# Designing a minibinder against a HicA family toxin

A histidine sits on a beta strand of this target, its ring able both to rest against nonpolar side chains and to form hydrogen bonds. The protein is a HicA family addiction module toxin from the Patescibacteria group, and the binder is a helical miniprotein of 94 residues.

Target sequence: MSKLPQIKASSLLKFFAKQGFVVSRQVGSHARLIHPDGRKITIAIHNKPIALGTFNSILKQAKMDRKTFLKLFKK

Starting binder: DPEVEAAGDEVIAALLEFGLDEDEEAFEVREELIDATFEVALGGKKALKAFKLAVKLYKKFRKLIKKIPKYAKALKKLEKAFNKLVKAFKKAMQ

Predicted structure:
């Protein structure tokens, strides 16, 4: 079983900001981020690590494969 | 309206539990429903139009998800959250 990285929402927000995403809207604990090319992602803003299914959904929204994410996120 | 915002936040949380790697149609409907739900929860001039759209998208999403047994619990959670949003929005419209 692949181990899910322990990823906080704050780290994801910083990561996707570096990828060109900007927060467009926030409702309660959720931020909607948009990229100028039209991609949209939604991130829950809390201290808990992100569940595997939610993480995979975010990568699908960002059109980014897991290998590329892990390579870039390490930086 | 704080009740609408809170219910909208709950709907968004429930929708994000659907990974949908295997169903592109359901994923795209989920994305549209998320957008519409943000508009409803934020309120403003477009909230009514967004609410009508969210109801249509929810019905479409529910039909697509009902056929996928692994999402049955997530769908019940979404149904409860969406019903709260509908109730809160109709009350706010009074």
């Amino acid at each position: 079983m692949s181990k899910l990285p322990q990823i906080k929402a704050s780290s994801l927000l910083k990561f996707f900001a570096k990828q060109g995403f900007v927060v467009s809207r926030q409702v309660g604990s959720h931020a909607r981020l948009i990229h100028p090319d039209g991609r949209k992602i939604t991130i829950a803003i809390h201290n808990k690590p992100i569940a595997l299914g939610t993480f995979n959904s975010i990568l699908k929204q960002a059109k980014m494969d897991r290998k590329t994410f892990l390579k870039l996120f390490k930086k | 309206d704080p009740e609408v915002e809170a219910a909208g936040d709950e709907v968004i949380a429930a929708l994000l539990e659907f990974g949908l790697d295997e169903d592109e149609e359901a994923f795209e409907v989920r994305e549209e429903l998320i957008d519409a739900t943000f508009e409803v929860a934020l309120g403003g001039k477009k909230a009514l139009k967004a609410f009508k759209l969210a109801v249509k998208l929810y019905k479409k999403f529910r039909k697509l998800i009902k056929k996928i047994p692994k999402y049955a619990k997530a769908l019940k959670k979404l149904e409860k959250a969406f019903n709260k949003l509908v109730k809160a929005f109709k009350k706010a419209m009074q």

The histidine is His30. The target's strands also present Arg25, Val27, Arg32, Lys40 and Thr42, a loop supplies Gly28 and Ser29, and a helix carries Asn56, Ser57, Lys60 and Gln61. The binder meets them with its first two helices and the loop between.

All structures and binding effects here are computed, with none measured. Each variant is made from the best design so far, the incumbent, and compared with it. Substitutions are always in the binder.

1. Glu5, in the binder's first helix, only grazes the target's Val27 and Gly28. Does Glu5Tyr strengthen or weaken the predicted complex? Result: It does neither, and the starting design stays. The tyrosine lies against both residues and hydrogen bonds to the Gly28 backbone, but the binder's Asp9 loses a hydrogen bond to the target's Ser29. Gain and loss may cancel.

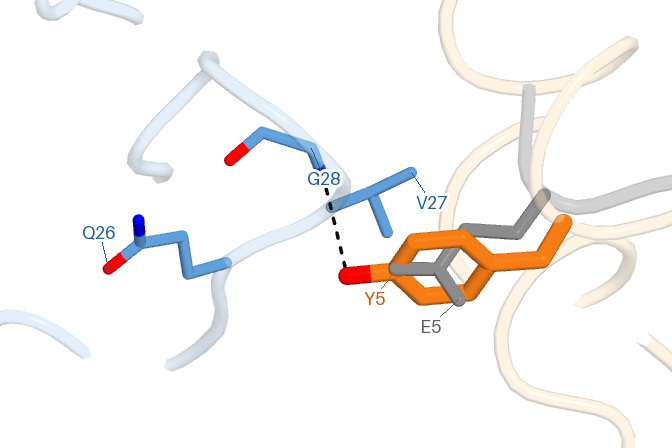
Glu5Tyr near the target's Val27 and Gly28, with the old side chain gray, the new one orange and target residues blue. Here and below, any dashes link polar atoms that lie close in one sampled model; the description keeps to bonds found in a majority of the models.

2. Ala13, further along that helix, brushes the target's His30. Does Ala13Leu weaken predicted binding? Result: Yes, it does, and the variant is dropped. No reliable bound arrangement emerges, so the cause is uncertain, but there may be too little room for leucine beside the histidine.

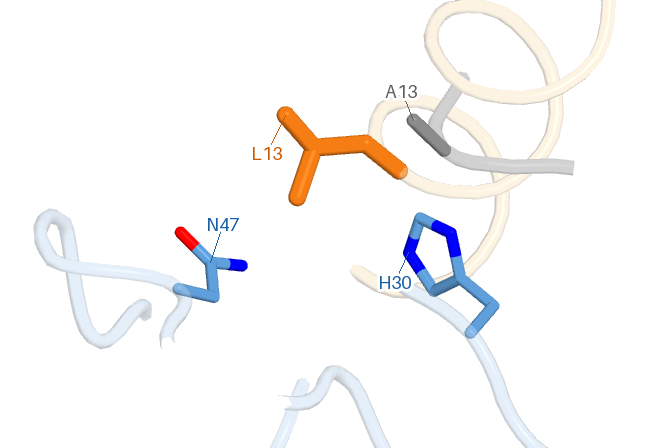
Ala13Leu with the target's His30 and Asn47.

3. Leu42, in the binder's second helix, rests against the target's Arg25 and Val27. Is modelled binding tighter or looser after Leu42Tyr? Result: Looser, so leucine stays. The variant cannot be placed on the target with confidence. A long, rigid ring may fit poorly where leucine covers the valine and the arginine's nonpolar stem.

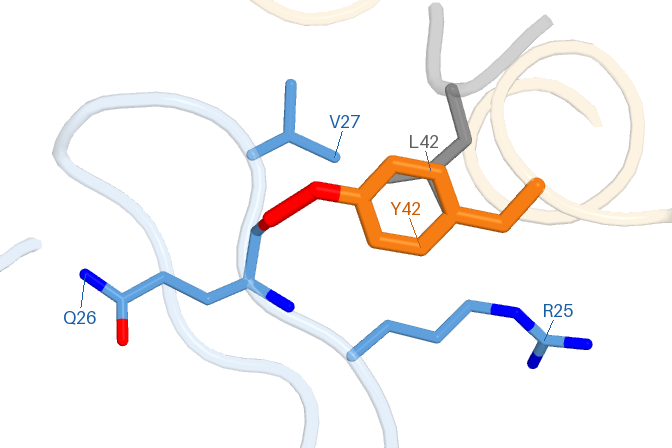
Leu42Tyr beside the target's Arg25, Gln26 and Val27.

4. The binder's Arg30, also in the second helix, hydrogen bonds to the target's Ser57. Does predicted binding rise after Arg30Asn? Result: No, it stays flat, and the incumbent is kept. The shorter asparagine finds no lasting partner, and the binder's Leu20 loses its backbone hydrogen bond to the target's Lys60. Neither bond seems essential in this design.

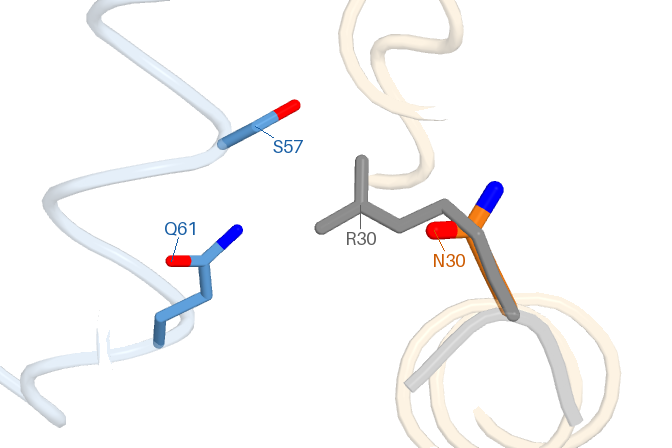
Arg30Asn with the target's Ser57 and Gln61.

5. Asp21, in the binder's connecting loop, makes only glancing contact with the target's Lys60. Does Asp21Leu strengthen or weaken the modelled complex? Result: It strengthens it greatly, and this variant becomes the incumbent. The backbone hydrogen bond to Lys60 passes from the binder's Leu20 to Leu21, and Leu20 now nestles against the target's Asn56 and Lys60, though Asp9 loses a bond to the target's Ser29. Since the new leucine makes contact through its backbone, the gain probably comes from reseating the loop.

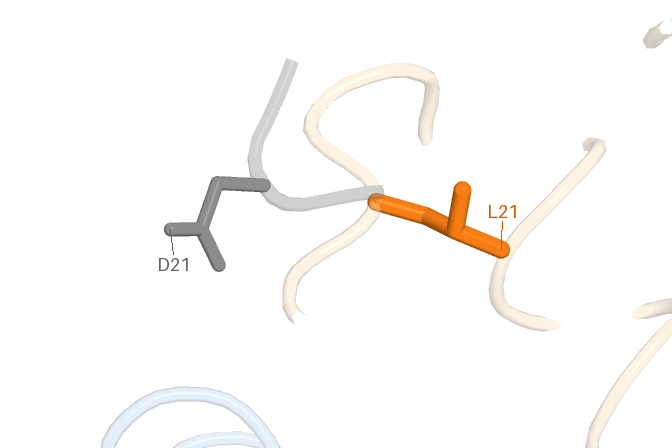
Asp21Leu, with the old binder laid onto the new pose and no target residue close enough to be drawn.

6. The binder's Asp9 touches the target's Val27 and Gly28 and hydrogen bonds to His30 and the Ser29 backbone. Phe38, in the second helix, spreads over the target's Arg25, Gln26, Val27, His30, Arg32 and Thr42. Do Asp9Arg and Phe38Tyr together weaken predicted binding? Result: Yes, severely, and both are discarded. No dependable complex forms in the model. Arginine brings positive charge to an already basic surface, and tyrosine adds a hydroxyl to a closely surrounded ring, so either could be responsible.

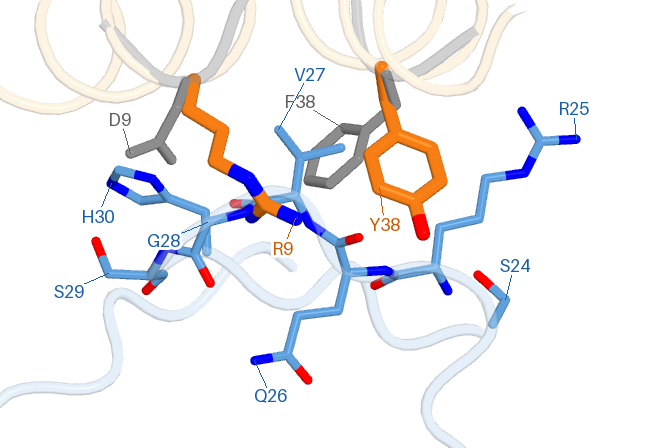
Asp9Arg and Phe38Tyr, laid onto the earlier design's pose, with the target's strand and loop from Ser24 to His30.

7. Glu31, in the binder's second helix, forms a salt bridge and a backbone hydrogen bond with the target's Arg32 and leans on Gln61. Is predicted binding tighter or looser after Glu31Tyr? Result: Much looser, so glutamate stays. The variant has no trustworthy docked position. Losing the negative charge is a likely cause, and the ring's bulk may add to it.

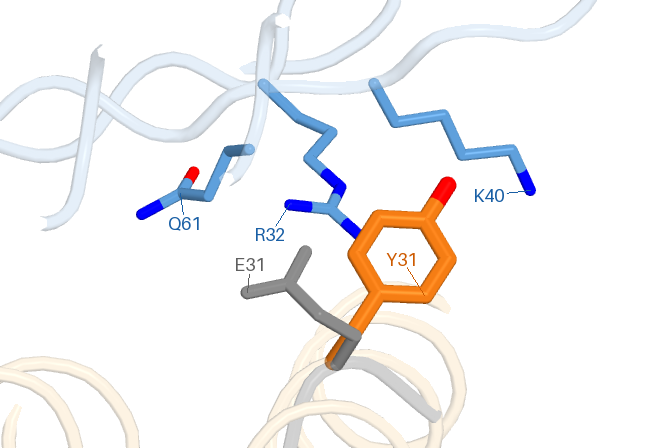
Glu31Tyr, laid onto the earlier design's pose, with the target's Arg32, Lys40 and Gln61.

8. The binder's Glu5 still sits at the fringe of the target's Val27 and Gly28. Does computed binding rise after Glu5Ser? Result: No, it stays about level, and the incumbent holds. Serine just skims Val27, which suggests the glutamate contributes little to begin with.

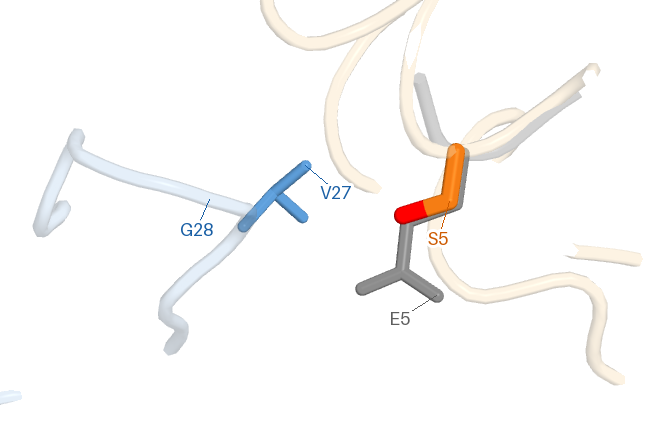
Glu5Ser near the target's Val27 and Gly28.

9. Back at the binder's Glu31, the partners are the target's Arg32 and Gln61. Does Glu31Asn strengthen or weaken the predicted complex? Result: It weakens it sharply and is set aside. Asparagine hardly reaches either residue, and the salt bridge is gone. With a small neutral side chain and a large one both faring badly, glutamate's charge and reach look like what matters.

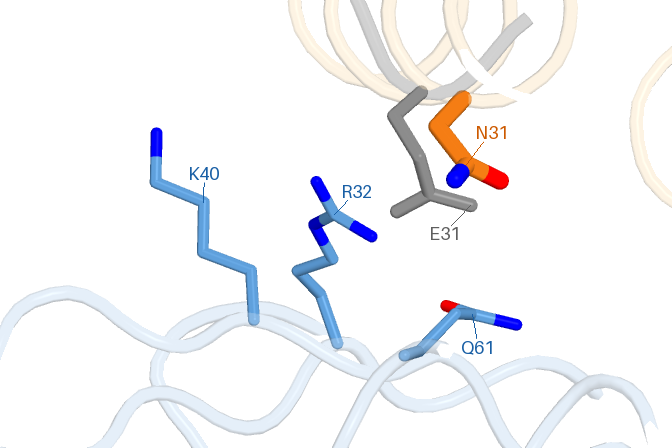
Glu31Asn with the target's Arg32, Lys40 and Gln61.

10. In the binder's loop, Leu20 lies against the target's Asn56 and Lys60, and the Leu21 backbone bonds to Lys60. Do Leu20Gly and Leu21Gln weaken modelled binding? Result: Yes, they do, and both leucines stay. Gly20 takes over the backbone bond but has no side chain to bury, while Gln21 makes no persistent contact. Elsewhere, the binder's Glu5, Asp9 and Leu16 gain contacts with the target's Gly28, Ser29 and Thr54, respectively. These apparently cannot make up for the altered loop, though the substitutions' separate effects are unknown.

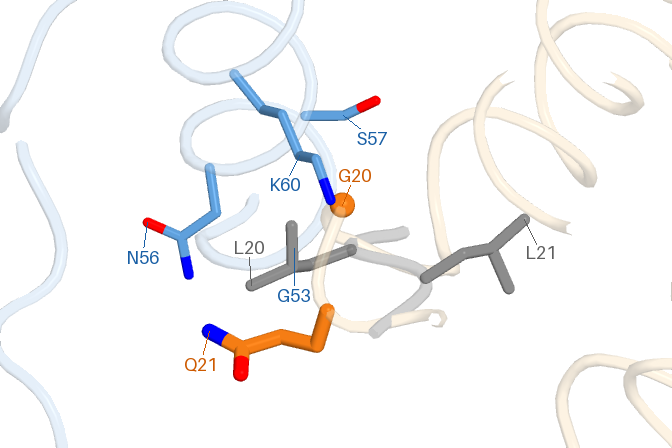
Leu20Gly and Leu21Gln with the target's Gly53, Asn56, Ser57 and Lys60.

11. Ala41, in the binder's second helix, sits against the target's Val27. Is predicted binding tighter or looser after Ala41Tyr? Result: Far looser, so alanine stays. Tyrosine still touches Val27, but the binder's neighboring Leu42 no longer does. The ring probably acts as a wedge where a methyl group allows a close approach.

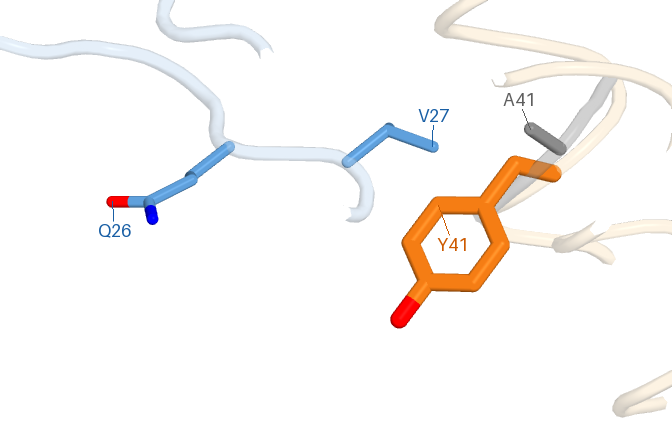
Ala41Tyr beside the target's Gln26 and Val27.

12. Ile12, in the binder's first helix, contacts the target's Val27 and His30. Does predicted binding rise after Ile12Leu? Result: Yes, it rises, giving a new incumbent. Leucine has the same partners, so the contacts alone do not explain the gain. It is similarly nonpolar but branches further from the backbone, which may suit both the helix and this surface better.

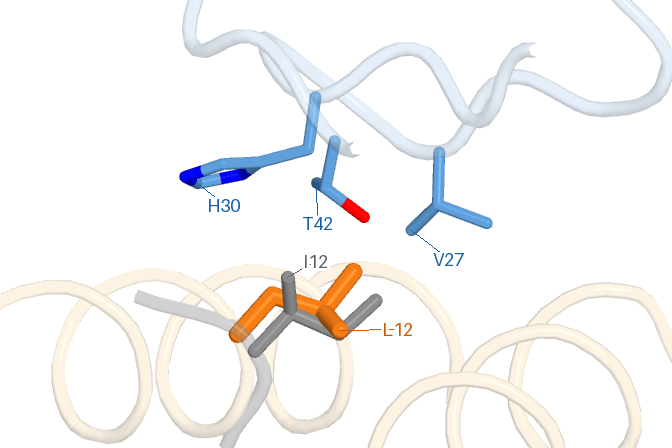
Ile12Leu with the target's Val27, His30 and Thr42.

13. The binder's new Leu12 covers the target's Val27 and His30. Does Leu12His strengthen or weaken the computed complex? Result: It weakens it greatly, and leucine is retained. The new histidine meets His30 but not Val27, and the binder's Asp9 also slips from Val27 toward the target's Ser29. A polar ring seems a poor replacement for an aliphatic side chain over the valine.

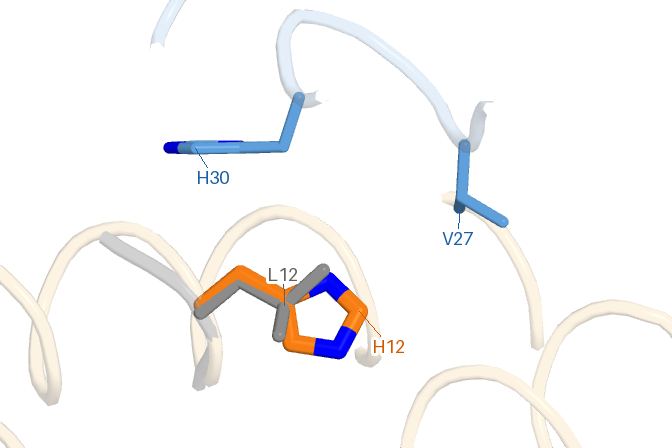
Leu12His against the target's Val27 and His30.

14. In the binder's second helix, Glu24 forms a salt bridge with the target's Lys60, and Ile34 rests on the target's Arg32. Do Glu24Lys and Ile34Leu weaken predicted binding? Result: Yes, they do, and neither is kept. Lys24 has no stable partner, and Leu34 only brushes the target's Arg32 and Thr42. The reversed charge and the looser packing are both plausible causes, and this variant cannot separate them.

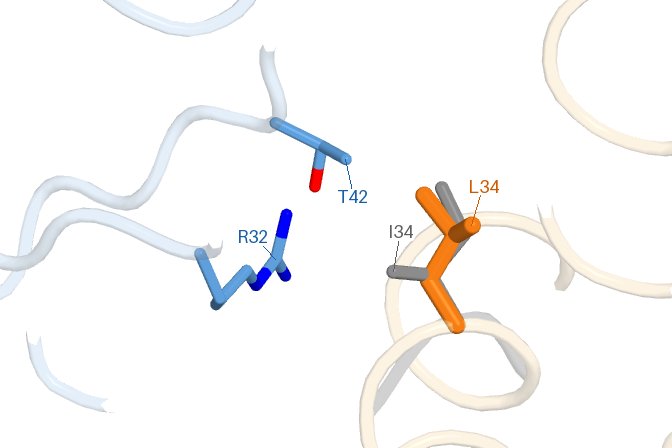
Ile34Leu with the target's Arg32 and Thr42.

15. Asp1, at the binder's tip, makes no lasting target contact, and Glu5 grazes the target's Val27 and Gly28. Is modelled binding tighter or looser after Asp1Gly with Glu5Tyr? Result: Tighter, and the pair is carried forward. Gly1 stays clear of the target, while Tyr5 again covers Val27 and Gly28 and bonds to the Gly28 backbone. The binder's Asp9 gives up its contacts with the target's Gly28 and the Ser29 backbone. Glu5Tyr alone was neutral in the starting design, so the gain could reflect Gly1, the leucines adopted since, or a combination with the tyrosine.

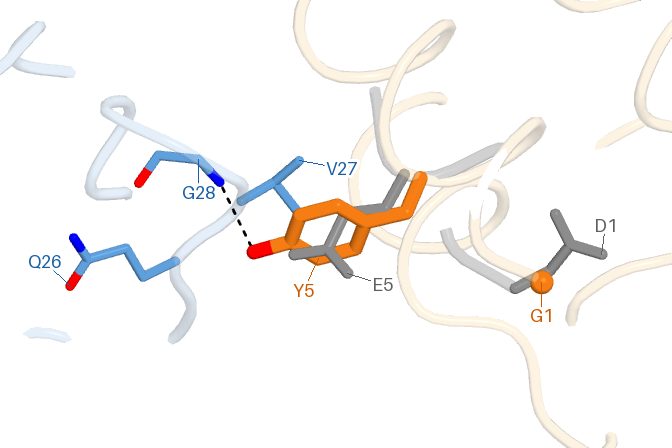
Asp1Gly and Glu5Tyr, with the target's Gln26, Val27 and Gly28.

16. The binder's Tyr5 engages the target's Val27 and Gly28, while Gly19, in the connecting loop, lightly touches the target's Gly53, Thr54 and Ser57. Does predicted binding rise after Tyr5Leu with Gly19Asn? Result: No, it falls, and the incumbent stands. Leu5 keeps only Val27, although the binder's Asp9 regains its bond to the target's Ser29 backbone. Asn19 presses against Gly53, and the binder's Leu20 loses its backbone bond to that residue along with its packing against the target's Asn56 and Lys60. The loss of the tyrosine's hydrogen bond, the disturbed loop or both may account for the drop.

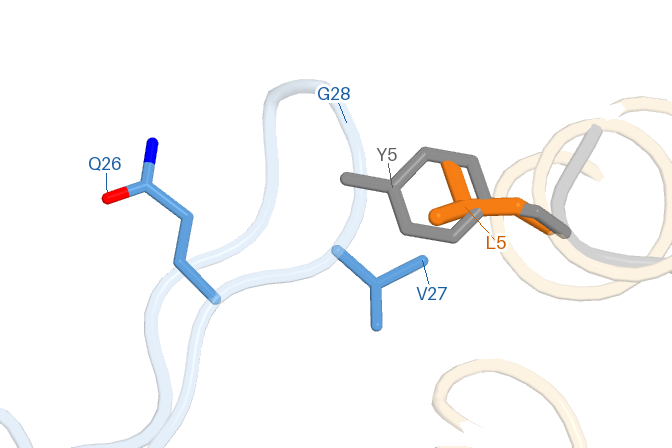
Tyr5Leu near the target's Gln26, Val27 and Gly28.

The best design overall is variant 15, which carries Asp1Gly, Glu5Tyr, Ile12Leu and Asp21Leu. Its interface is modelled with confidence, and it is predicted to bind far better than the starting design.

Final binder: GPEVYAAGDEVLAALLEFGLLEDEEAFEVREELIDATFEVALGGKKALKAFKLAVKLYKKFRKLIKKIPKYAKALKKLEKAFNKLVKAFKKAMQ

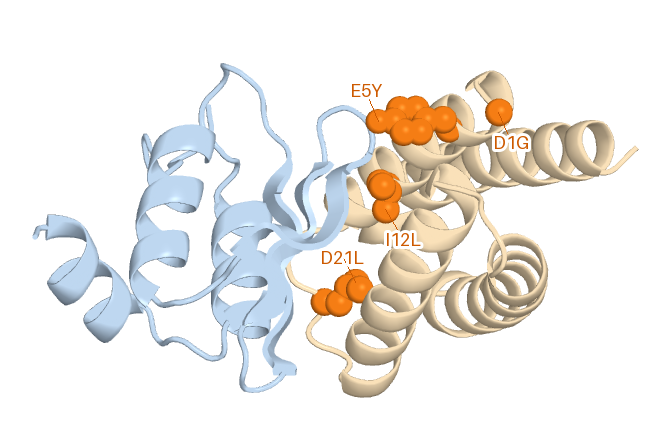
The whole final complex, with the target pale blue, the binder pale orange and the side chains that differ from the start as orange spheres.

So what does this target want? Around its Val27 and His30, the predictions favor closely fitted nonpolar side chains: the binder's Leu12 and Leu42, small alanines at 13 and 41, and Phe38 across the strands. Binder position 5 is more tolerant, with tyrosine reaching the target's Gly28 backbone in the best design.

For the target's basic residues, the models favor acidic partners. The clearest case is the binder's Glu31 with the target's Arg32. The binder's Asp35, Glu39 and Glu24 also pair with the target's Arg32 and Lys40, Arg25, and Lys60, respectively, though none is tested alone. Against the target's helix, the favored loop is Gly19, Leu20 and Leu21, combining side-chain packing with backbone hydrogen bonds.

The predictions argue against extra bulk at binder positions 13, 41 and 42, a polar ring at 12, and a neutral residue at 31. Positive charge at 9 or 24 also looks risky, although that evidence comes only from paired substitutions.